# Design review: an antibody Fv against ribonuclease VapC

The target is VapC, a bacterial ribonuclease that serves as the toxin in toxin–antitoxin systems.

Target sequence: MIGLDTNVLVRYLTQDDAKQAAAAARLVESLTSAEPGFVSHVVLVESAWVLESCYEADAARIATVVETLLRSESIRVERAEVVWRALRRFRDGKGDFSDVLVTELAAEAGCVAVYTFDRGAVKRSGMTLLA

Starting Fv: VH: QVQLQQSGPGLVKPSGTLSLTCAVSGASITRAHKWSWVRQSPGRGLEWIGGIINNLLTQYSPSLKSRVTMSVDQPKNQFSLHLTSVTAADTAVYYCARWEINGAYWGQGTLVTVSS VL: DIQLTQSPSSLSVSVGDRVTITCRASQAIKENLAWYQQKPGKAPKLLLYAADSLESGVPSRFSGSGSGTDFTLTISSLQPEDFATYYCQHQGSRSFFGGGTKVEIK

Predicted starting complex, target first:
């Protein structure tokens, strides 16, 4: 099993660098269920942010990317059950993907609240504003 | 051998929707390649319309973004272009293409005329 | 967004001439640039990719150079079949084309 870094995943998804995208595609297409690629929560969050900020991906597009990774037989997503819950909340308009995943991970750890300075995260993701 | 075969109407009324389909043989549409649409009108060179990577990431030309959608039909191994609210300025030869670092495959081209 | 400016817009040249076409990107794009040839009534044909890499089956008289913002396509000795329009293309997620350079014989 091999780990996929954010840069490798983003090059694969965007094809925005001819040589690096070709190398990423060769790696990703070589993965199998017996020798899968691993995608951590850090990579998911960073990838979603990069796609949104640098490539103007909307919520529907980010949800499609996450779901495609979750359904791939050649990709193992860290704690996929938590990511599936985050994806459902994200599609229901419960904040951006990163904030929703942070909240789900905190809940899994037994946290009673997640504090933030971001007023949007309070309203959409169920976080608690730290005034 | 990868082949791209275009289909769709060559005549569209003003205010209508231009719809074209590109059927792919010799490769799976689900691979991480760029599946693109390009057009060329008599007063213009090549104009990139947009591209997709197996419905994971779609990018559209900013000048067309409000009127264009692209989609993949995975069971049929096809991808499609839809351009709404067309005018005479949208009259062009439309090409589908598959692009990778060391190769390019193009459809045969479809002249689409926007006229009453 | 990346804008590509080609120059010249057209050339009148003789067989055997050395032809140079330039493409300038509005921002640095490393070597992520392709060159295409298009003849009337035909789809574009890839000549070079990654700025300087020759596509299979393309004659060695075609060469490319550049990195960053400034790129050049060179035809070392023009042949009659090289009459065409040439386009540069950014090999990014948004694959914009340059405006084209028409190369006319004579």
């Amino acid at each position: 099993m091999i780990g996929l870094d954010t840069n490798v995943l983003v090059r694969y998804l965007t094809q925005d660098d001819a040589k690096q995208a070709a190398a990423a595609a060769r790696l990703v297409e070589s993965l199998t269920s017996a020798e899968p690629g691993f995608v951590s929560h850090v990579v998911l969050v960073e990838s979603a942010w990069v796609l949104e900020s640098c490539y103007e991906a909307d919520a529907a597009r980010i949800a499609t990317v996450v779901e495609t990774l979750l359904r791939s037989e050649s990709i193992r997503v860290e704690r996929a059950e938590v990511v599936w819950r985050a994806l459902r909340r994200f599609r229901d308009g419960k904040g951006d993907f990163s904030d929703v995943l942070v909240t789900e991970l905190a809940a899994e750890a037994g946290c009673v609240a997640v504090y933030t300075f971001d007023r949007g995260a309070v309203k959409r993701s169920g976080m608690t504003l730290l005034a | 051998q990868v082949q791209l075969q275009q289909s769709g109407p060559g005549l569209v009324k003003p205010s209508g929707t231009l719809s074209l389909t590109c059927a792919v043989s010799g490769a799976s549409i689900t691979r991480a390649h760029k599946w693109s649409w390009v057009r060329q009108s008599p007063g213009r060179g090549l104009e990139w319309i947009g591209g997709i990577i197996n419905n994971l990431l779609t990018q559209y030309s900013p000048s067309l973004k409000s009127r264009v959608t692209m989609s993949v039909d995975q069971p049929k191994n096809q991808f499609s272009l839809h351009l709404t609210s067309v005018t005479a300025a949208d009259t062009a030869v439309y090409y589908c293409a598959r692009w990778e670092i060391n190769g390019a495959y193009w459809g045969q081209g479809t002249l689409v005329t926007v006229s009453s | 967004d990346i804008q590509l400016t080609q120059s010249p817009s057209s050339l009148s040249v003789s067989v055997g001439d050395r032809v140079t076409i330039t493409c300038r990107a509005s921002q640095a794009i490393k070597e992520n640039l392709a060159w295409y040839q298009q003849k009337p009534g035909k789809a574009p044909k890839l000549l070079l990719y990654a700025a300087d890499s020759l596509e299979s089956g393309v004659p060695s008289r075609f060469s490319g150079s550049g990195s960053g913002t400034d790129f050049t396509l060179t035809i070392s000795s023009l042949q009659p079949e090289d009459f065409a329009t040439y386009y540069c293309q950014h090999q990014g997620s948004r694959s914009f084309f340059g405006g084209g350079t028409k190369v006319e014989i004579k």

The site is largely helical. Target Y12, L13, L51 and V65 offer hydrophobic surface, the loop of Q15, D16 and D17 is polar and acidic, and E29, E56 and R61 add further charges.

Binder residues are always marked heavy or light, and numbering is sequential along each chain. All structures are predicted, and every binding outcome is computed from them rather than measured.

## 1. Heavy L56→Y

If the binder is given heavy L56→Y, it is predicted to bind better. The starting Fv cannot be placed reliably on VapC, whereas this mutant settles with its CDR-H2 tyrosine against target L13, V65 and T68. The ring may help anchor the loop on this largely nonpolar patch. The mutant becomes the working design.

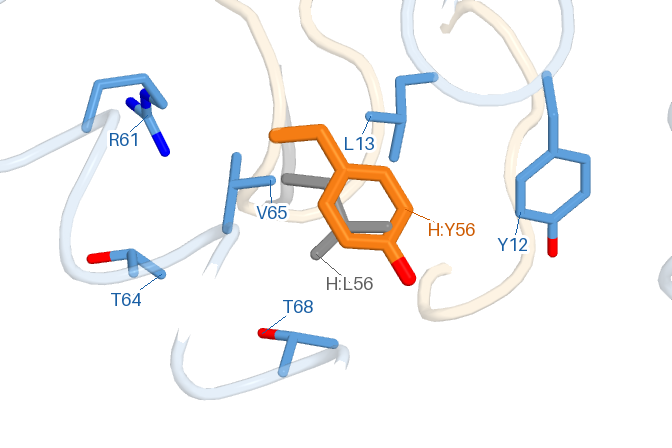
Heavy L56→Y, with the old side chain gray, the new one orange and target residues, including L13, V65 and T68, blue. The close-ups each come from a single predicted structure, whose polar contacts are dashed; the text follows the consensus of the predictions, so the two can differ.

## 2. Heavy Y56→W, light S93→N and light R94→K

Should these substitutions be adopted, the target is expected to be held far more weakly. They alter the heavy Y56 contacts, the light S93 contact with target Y55 and the light R94 salt bridge to target E56. No dependable complex emerges, and no single substitution can be blamed.

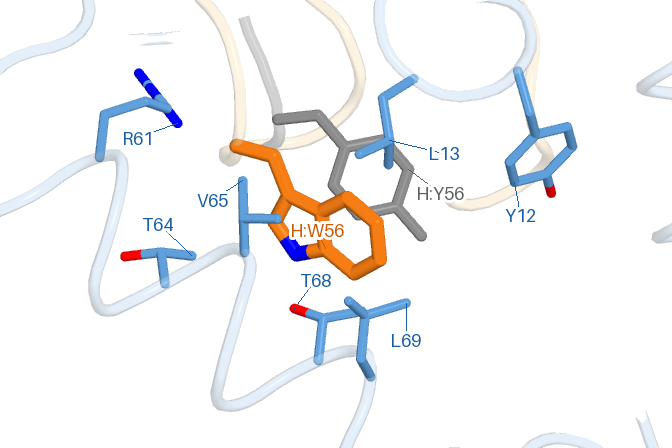
Heavy Y56→W overlaid on the earlier pose, near target L13, V65 and T68.

## 3. Heavy I53→P, heavy I101→V and light R94→Q

Here three loops change together, and predicted binding is greatly diminished. In the working design, heavy I53 lies along target L13 to Q15, and heavy I101 meets target A18, K19 and A22. Proline may distort CDR-H2, valine has less reach, and glutamine cannot keep the salt bridge to target E56. Any of these could explain why the mutant has no clear placement.

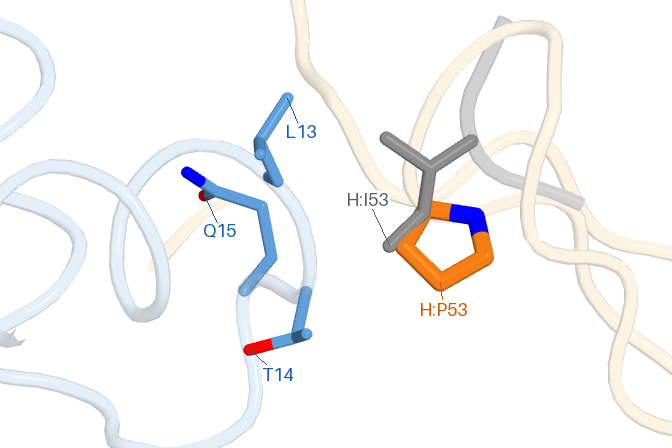
Heavy I53→P beside target L13, T14 and Q15.

## 4. Light E31→I

The light E31→I mutant behaves in modelling as a severely compromised binder, with no settled position. The glutamate only grazes target K19, so direct contact hardly explains the loss. Longer-range attraction to that lysine may matter.

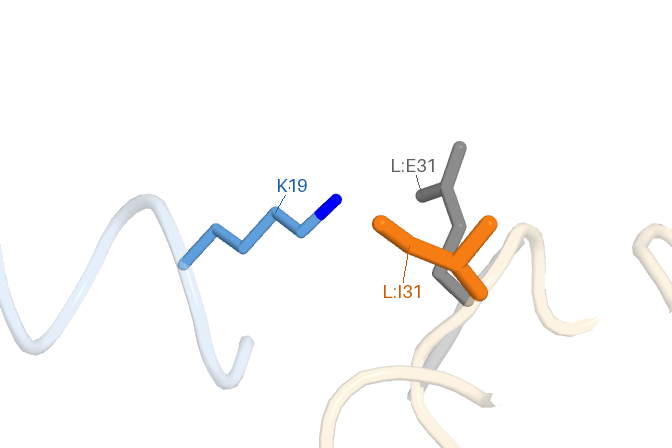
Light E31→I overlaid on the earlier pose, near target K19.

## 5. Heavy Y56→G

Heavy Y56→G is expected to weaken binding sharply. Glycine leaves no side chain to cover target L13, V65 and T68, and the binding geometry becomes uncertain. Lost packing and a looser loop are both plausible causes.

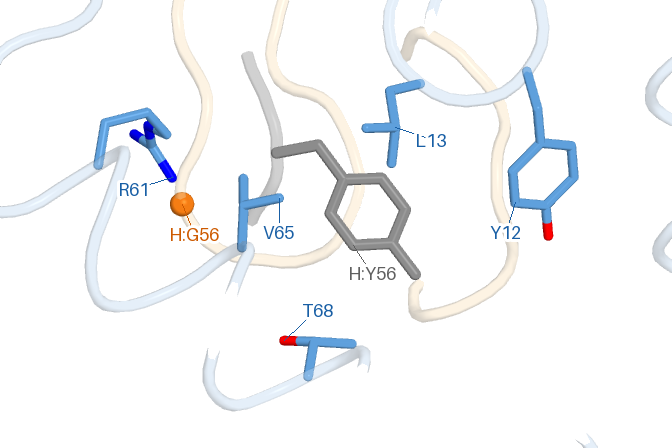
Heavy Y56→G overlaid on the earlier pose, near target L13, V65 and T68.

## 6. Heavy I53→V and heavy T58→I

Modelling suggests that with this pair the binder gains affinity. Heavy V53 gives up target L13 but keeps T14 and Q15, while heavy I58 rests against target R61, which threonine scarcely reached. New hydrogen bonds join the heavy A32 backbone to target E29 and heavy K34 to the target Q15 backbone, suggesting a better seated heavy chain. Both substitutions enter the working design.

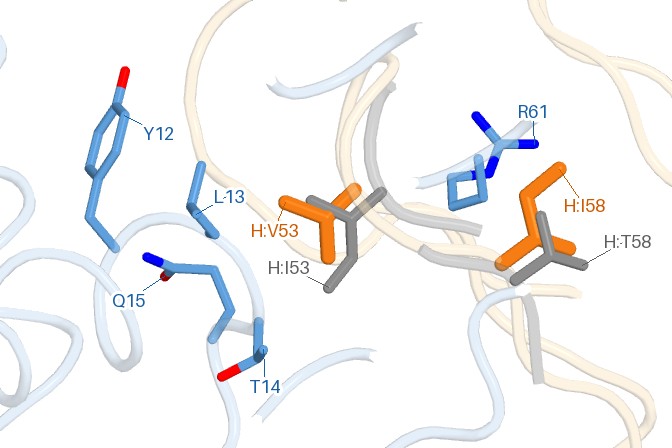
Heavy I53→V and heavy T58→I with target T14, Q15 and R61.

## 7. Heavy W35→L, heavy Y56→L and light S93→K

Given these three substitutions, the binder is predicted to bind better. Light K93 keeps serine's contact with target Y55 and adds a hydrogen bond to the target C54 backbone and a salt bridge to target E56. Heavy L56 trades target Y12 and L13 for T64, retaining V65 and T68. Heavy position 35 makes no lasting contact in either form.

Nearby, heavy N54 gains hydrogen bonds to target Q15 and the Y12 backbone, and the heavy H33 backbone gains one to target Q15. Heavy N55 lets go of target R61 and T64. The lysine is a plausible contributor, though its effect is not isolated, and all three substitutions are carried forward.

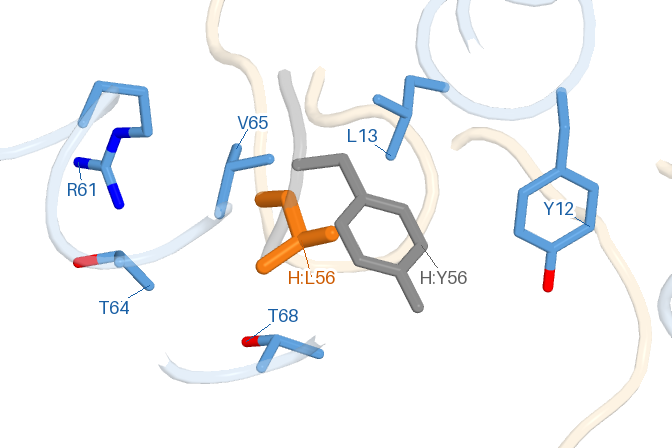
Heavy Y56→L among target Y12, L13, T64, V65 and T68.

## 8. Heavy L57→M

Should heavy L57→M be adopted, the target is predicted to be held more weakly. The side chain moves from target L13 and T14 to L51 and R61. Heavy H33 gains a hydrogen bond to target E29, but those from heavy A32 to target E29 and from heavy H33 and N54 to target Q15 disappear. The rearrangement may cost more than it returns, and the working design keeps leucine.

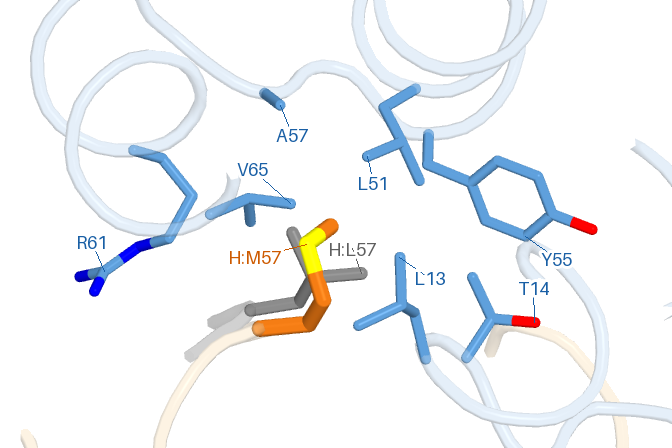
Heavy L57→M with target L13, T14, L51 and R61.

## 9. Heavy L56→R

Here heavy L56→R is examined, and computed binding falls steeply. Leucine sits against target T64, V65 and T68, whereas the arginine mutant finds no convincing fit. A positive charge probably suits neither this uncharged patch nor the neighbouring target R61.

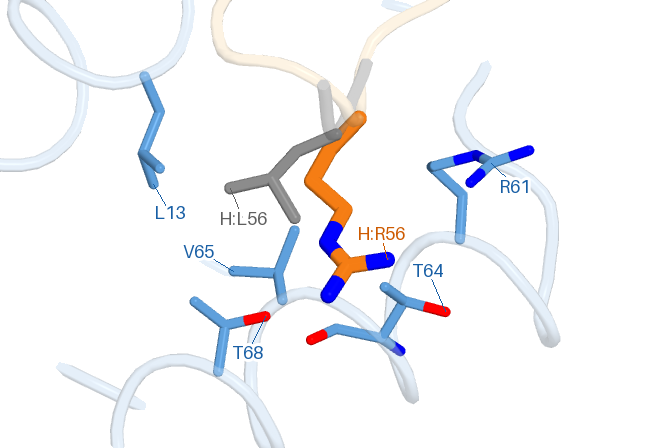
Heavy L56→R overlaid on the earlier pose, near target R61, V65 and T68.

## 10. Heavy R31→D, heavy L57→F and heavy I58→T

This mutant is modelled as a much poorer binder. Heavy F57 keeps target L13 but exchanges T14 for L51 and R61, and the same hydrogen bonds vanish as with methionine. Heavy T58 no longer holds target R61, and heavy D31 loses arginine's faint contact with target E29, which it may also repel. These costs may add up.

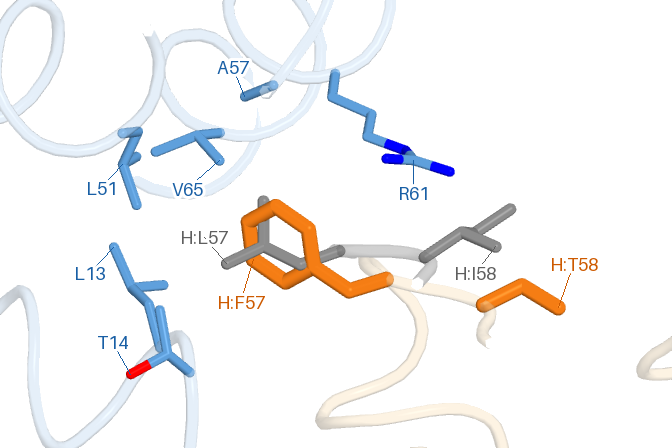
Heavy L57→F and heavy I58→T with target L13, L51 and R61.

## 11. Heavy H33→D and light N32→K

This pair is expected to weaken binding greatly, leaving no trustworthy complex. Light N32 fits against target D17 and hydrogen-bonds to the target A18 backbone, a geometry that lysine may be too long to reproduce despite its complementary charge. Heavy H33 bonds to target Q15 through its backbone, and aspartate there could bring a like charge near target E29.

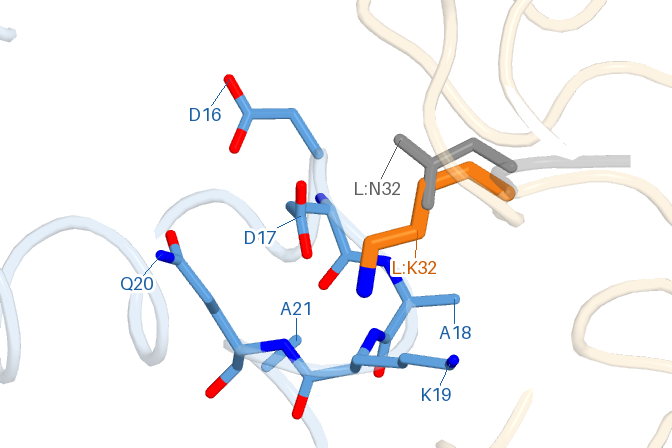
Light N32→K overlaid on the earlier pose, near target D16, D17 and A18.

## 12. Heavy T30→P, heavy R31→F and light N32→L

Modelling suggests that with these substitutions the binder loses much of its affinity, along with a defined orientation. Heavy T30 and R31 only skim the target around E29, though proline could reshape their loop. Light L32 is close to asparagine in size, but its side chain cannot hydrogen-bond to the target A18 backbone.

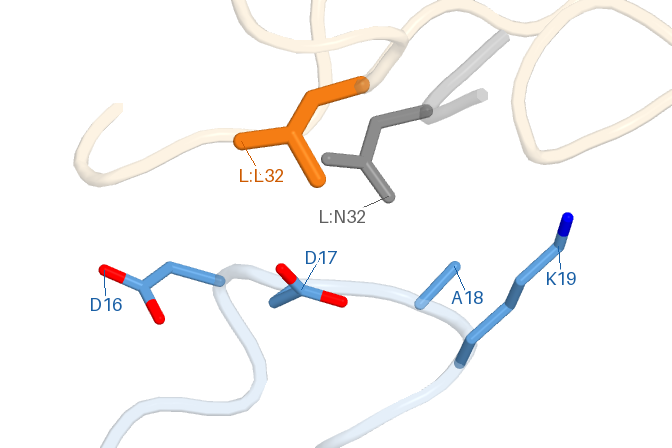
Light N32→L beside target D17, A18 and K19.

## 13. Heavy H33→N and heavy V53→Q

If the binder receives this pair, it is predicted to bind far worse. Heavy Q53 keeps target T14 but loses Q15, and heavy N33 touches target Q15 without the former backbone hydrogen bond. The bonds from heavy A32 to target E29 and heavy N54 to target Q15 also go. Extra amides seem to disturb this polar network more than they extend it.

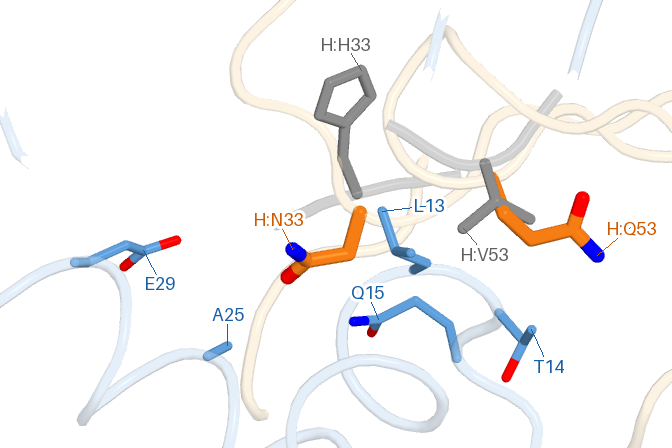
Heavy V53→Q and heavy H33→N with target T14, Q15 and E29.

## 14. Light K30→F, light N32→T and light K93→T

Should all three be adopted, the predicted hold on the target is far weaker, and the Fv has no reliable placement. Light K30 and K93 can no longer form salt bridges with target D17 and E56, respectively. The short threonines may also miss the target A18 and C54 backbones, which light N32 and K93 reach.

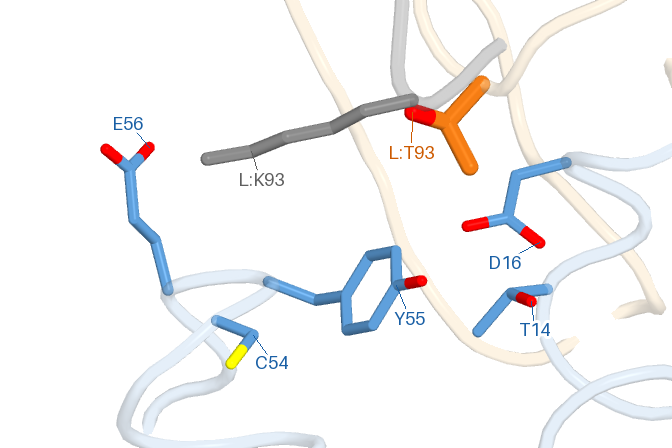
Light K93→T overlaid on the earlier pose, near target C54, Y55 and E56.

## 15. Light Q91→W

Here light Q91→W is examined, and predicted binding is enhanced. Glutamine merely brushes target D16, while tryptophan lies against target D17 and A18 and hydrogen-bonds to the Q15 backbone. The indole offers this loop both a broad face and a donor, which apparently outweighs the loss of the heavy H33 and N54 bonds to target Q15. Tryptophan joins the working design.

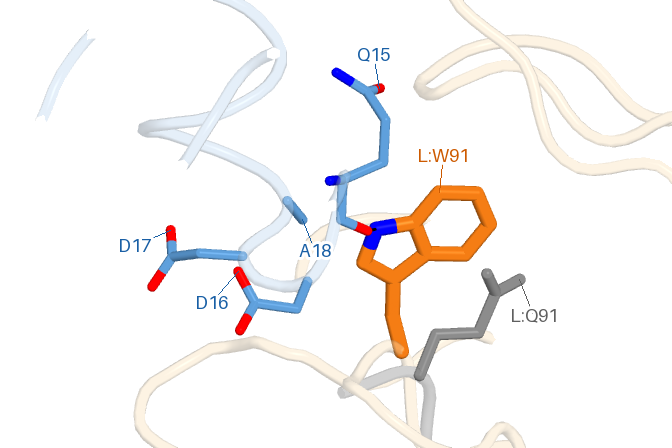
Light Q91→W beside target Q15, D16, D17 and A18.

## 16. Heavy L57→P, light W91→Q and light K93→S

This mutant behaves as a badly compromised binder in the prediction, with no clear binding mode. The light substitutions remove the tryptophan on the target Q15 loop and the lysine that reaches the target C54 backbone. Proline replaces a leucine touching target L13, T14 and L51, and may also bend CDR-H2.

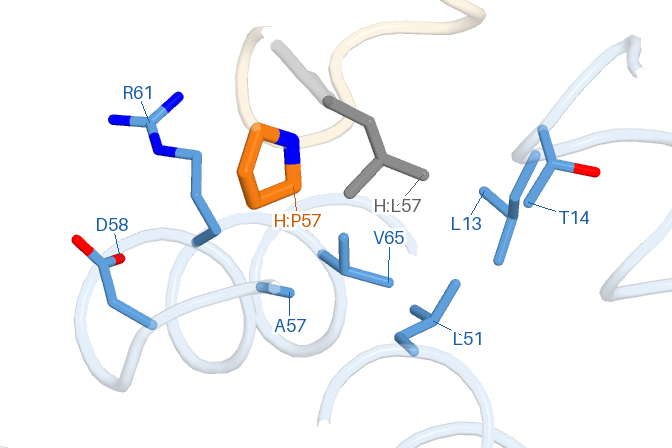
Heavy L57→P overlaid on the earlier pose, near target L13, T14 and L51.

## 17. Heavy I29→T, heavy T30→N and heavy L57→M

Together these substitutions are expected to improve binding, and they are kept. Heavy M57 retains target L13 and L51 and swaps T14 for R61, while heavy L56 shifts from target T64 and V65 to T68. Heavy position 29 still makes no lasting contact, and heavy N30 only grazes target E29.

The contacts do not clearly explain the gain. Methionine alone is unfavourable in mutant 8, so the difference may lie in the CDR-H1 substitutions or the presence of light W91.

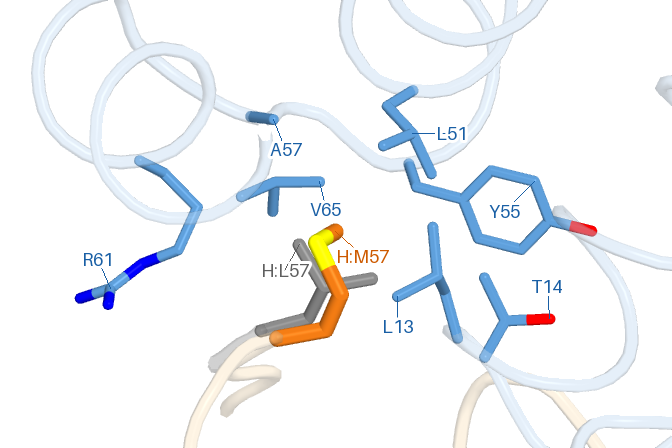
Heavy L57→M with target L13, T14, L51 and R61.

## The resulting design

Mutant 17 is the best design overall, with a confidently modelled interface and far better predicted binding than the start. It carries heavy I29→T, T30→N, W35→L, I53→V, L57→M and T58→I, with light Q91→W and S93→K.

Final Fv: VH: QVQLQQSGPGLVKPSGTLSLTCAVSGASTNRAHKLSWVRQSPGRGLEWIGGIVNNLMIQYSPSLKSRVTMSVDQPKNQFSLHLTSVTAADTAVYYCARWEINGAYWGQGTLVTVSS VL: DIQLTQSPSSLSVSVGDRVTITCRASQAIKENLAWYQQKPGKAPKLLLYAADSLESGVPSRFSGSGSGTDFTLTISSLQPEDFATYYCQHWGKRSFFGGGTKVEIK

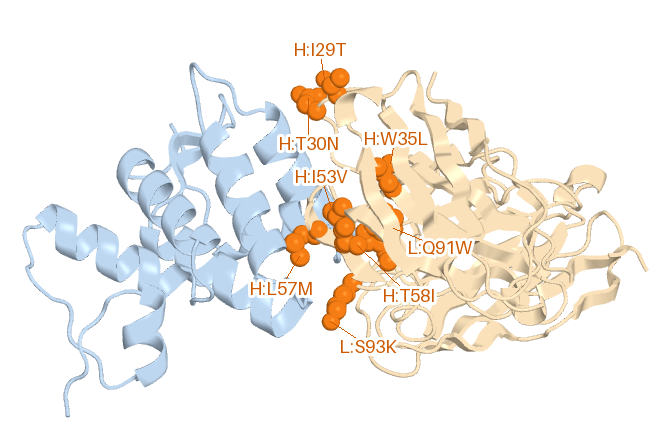
The final complex, with the target pale blue, the binder pale orange and side chains that differ from the start as orange spheres.

## What VapC wants from a binder

The predictions favour a hydrophobic CDR-H2: valine at heavy 53 against target T14 and Q15, leucine or methionine at heavy 57 near target L13 and L51, and isoleucine at heavy 58 against target R61. Heavy 56 suits leucine or tyrosine near target T68. At heavy 56 and 57, the better choice appears to depend on the surrounding sequence.

Around this core, they favour hydrogen bonds to the target backbone, from heavy K34 and light W91 to Q15, heavy N54 to Y12, light N32 to A18 and light K93 to C54. Complementary charges complete the interface, with light K30 at target D17, light R94 and heavy K65 at target E56, and light E31 beside target K19.

The predictions most clearly disfavour glycine or arginine at heavy 56 and isoleucine at light 31. Prolines in the heavy loops and replacements of light N32 also look best avoided, although they are tested only alongside other substitutions.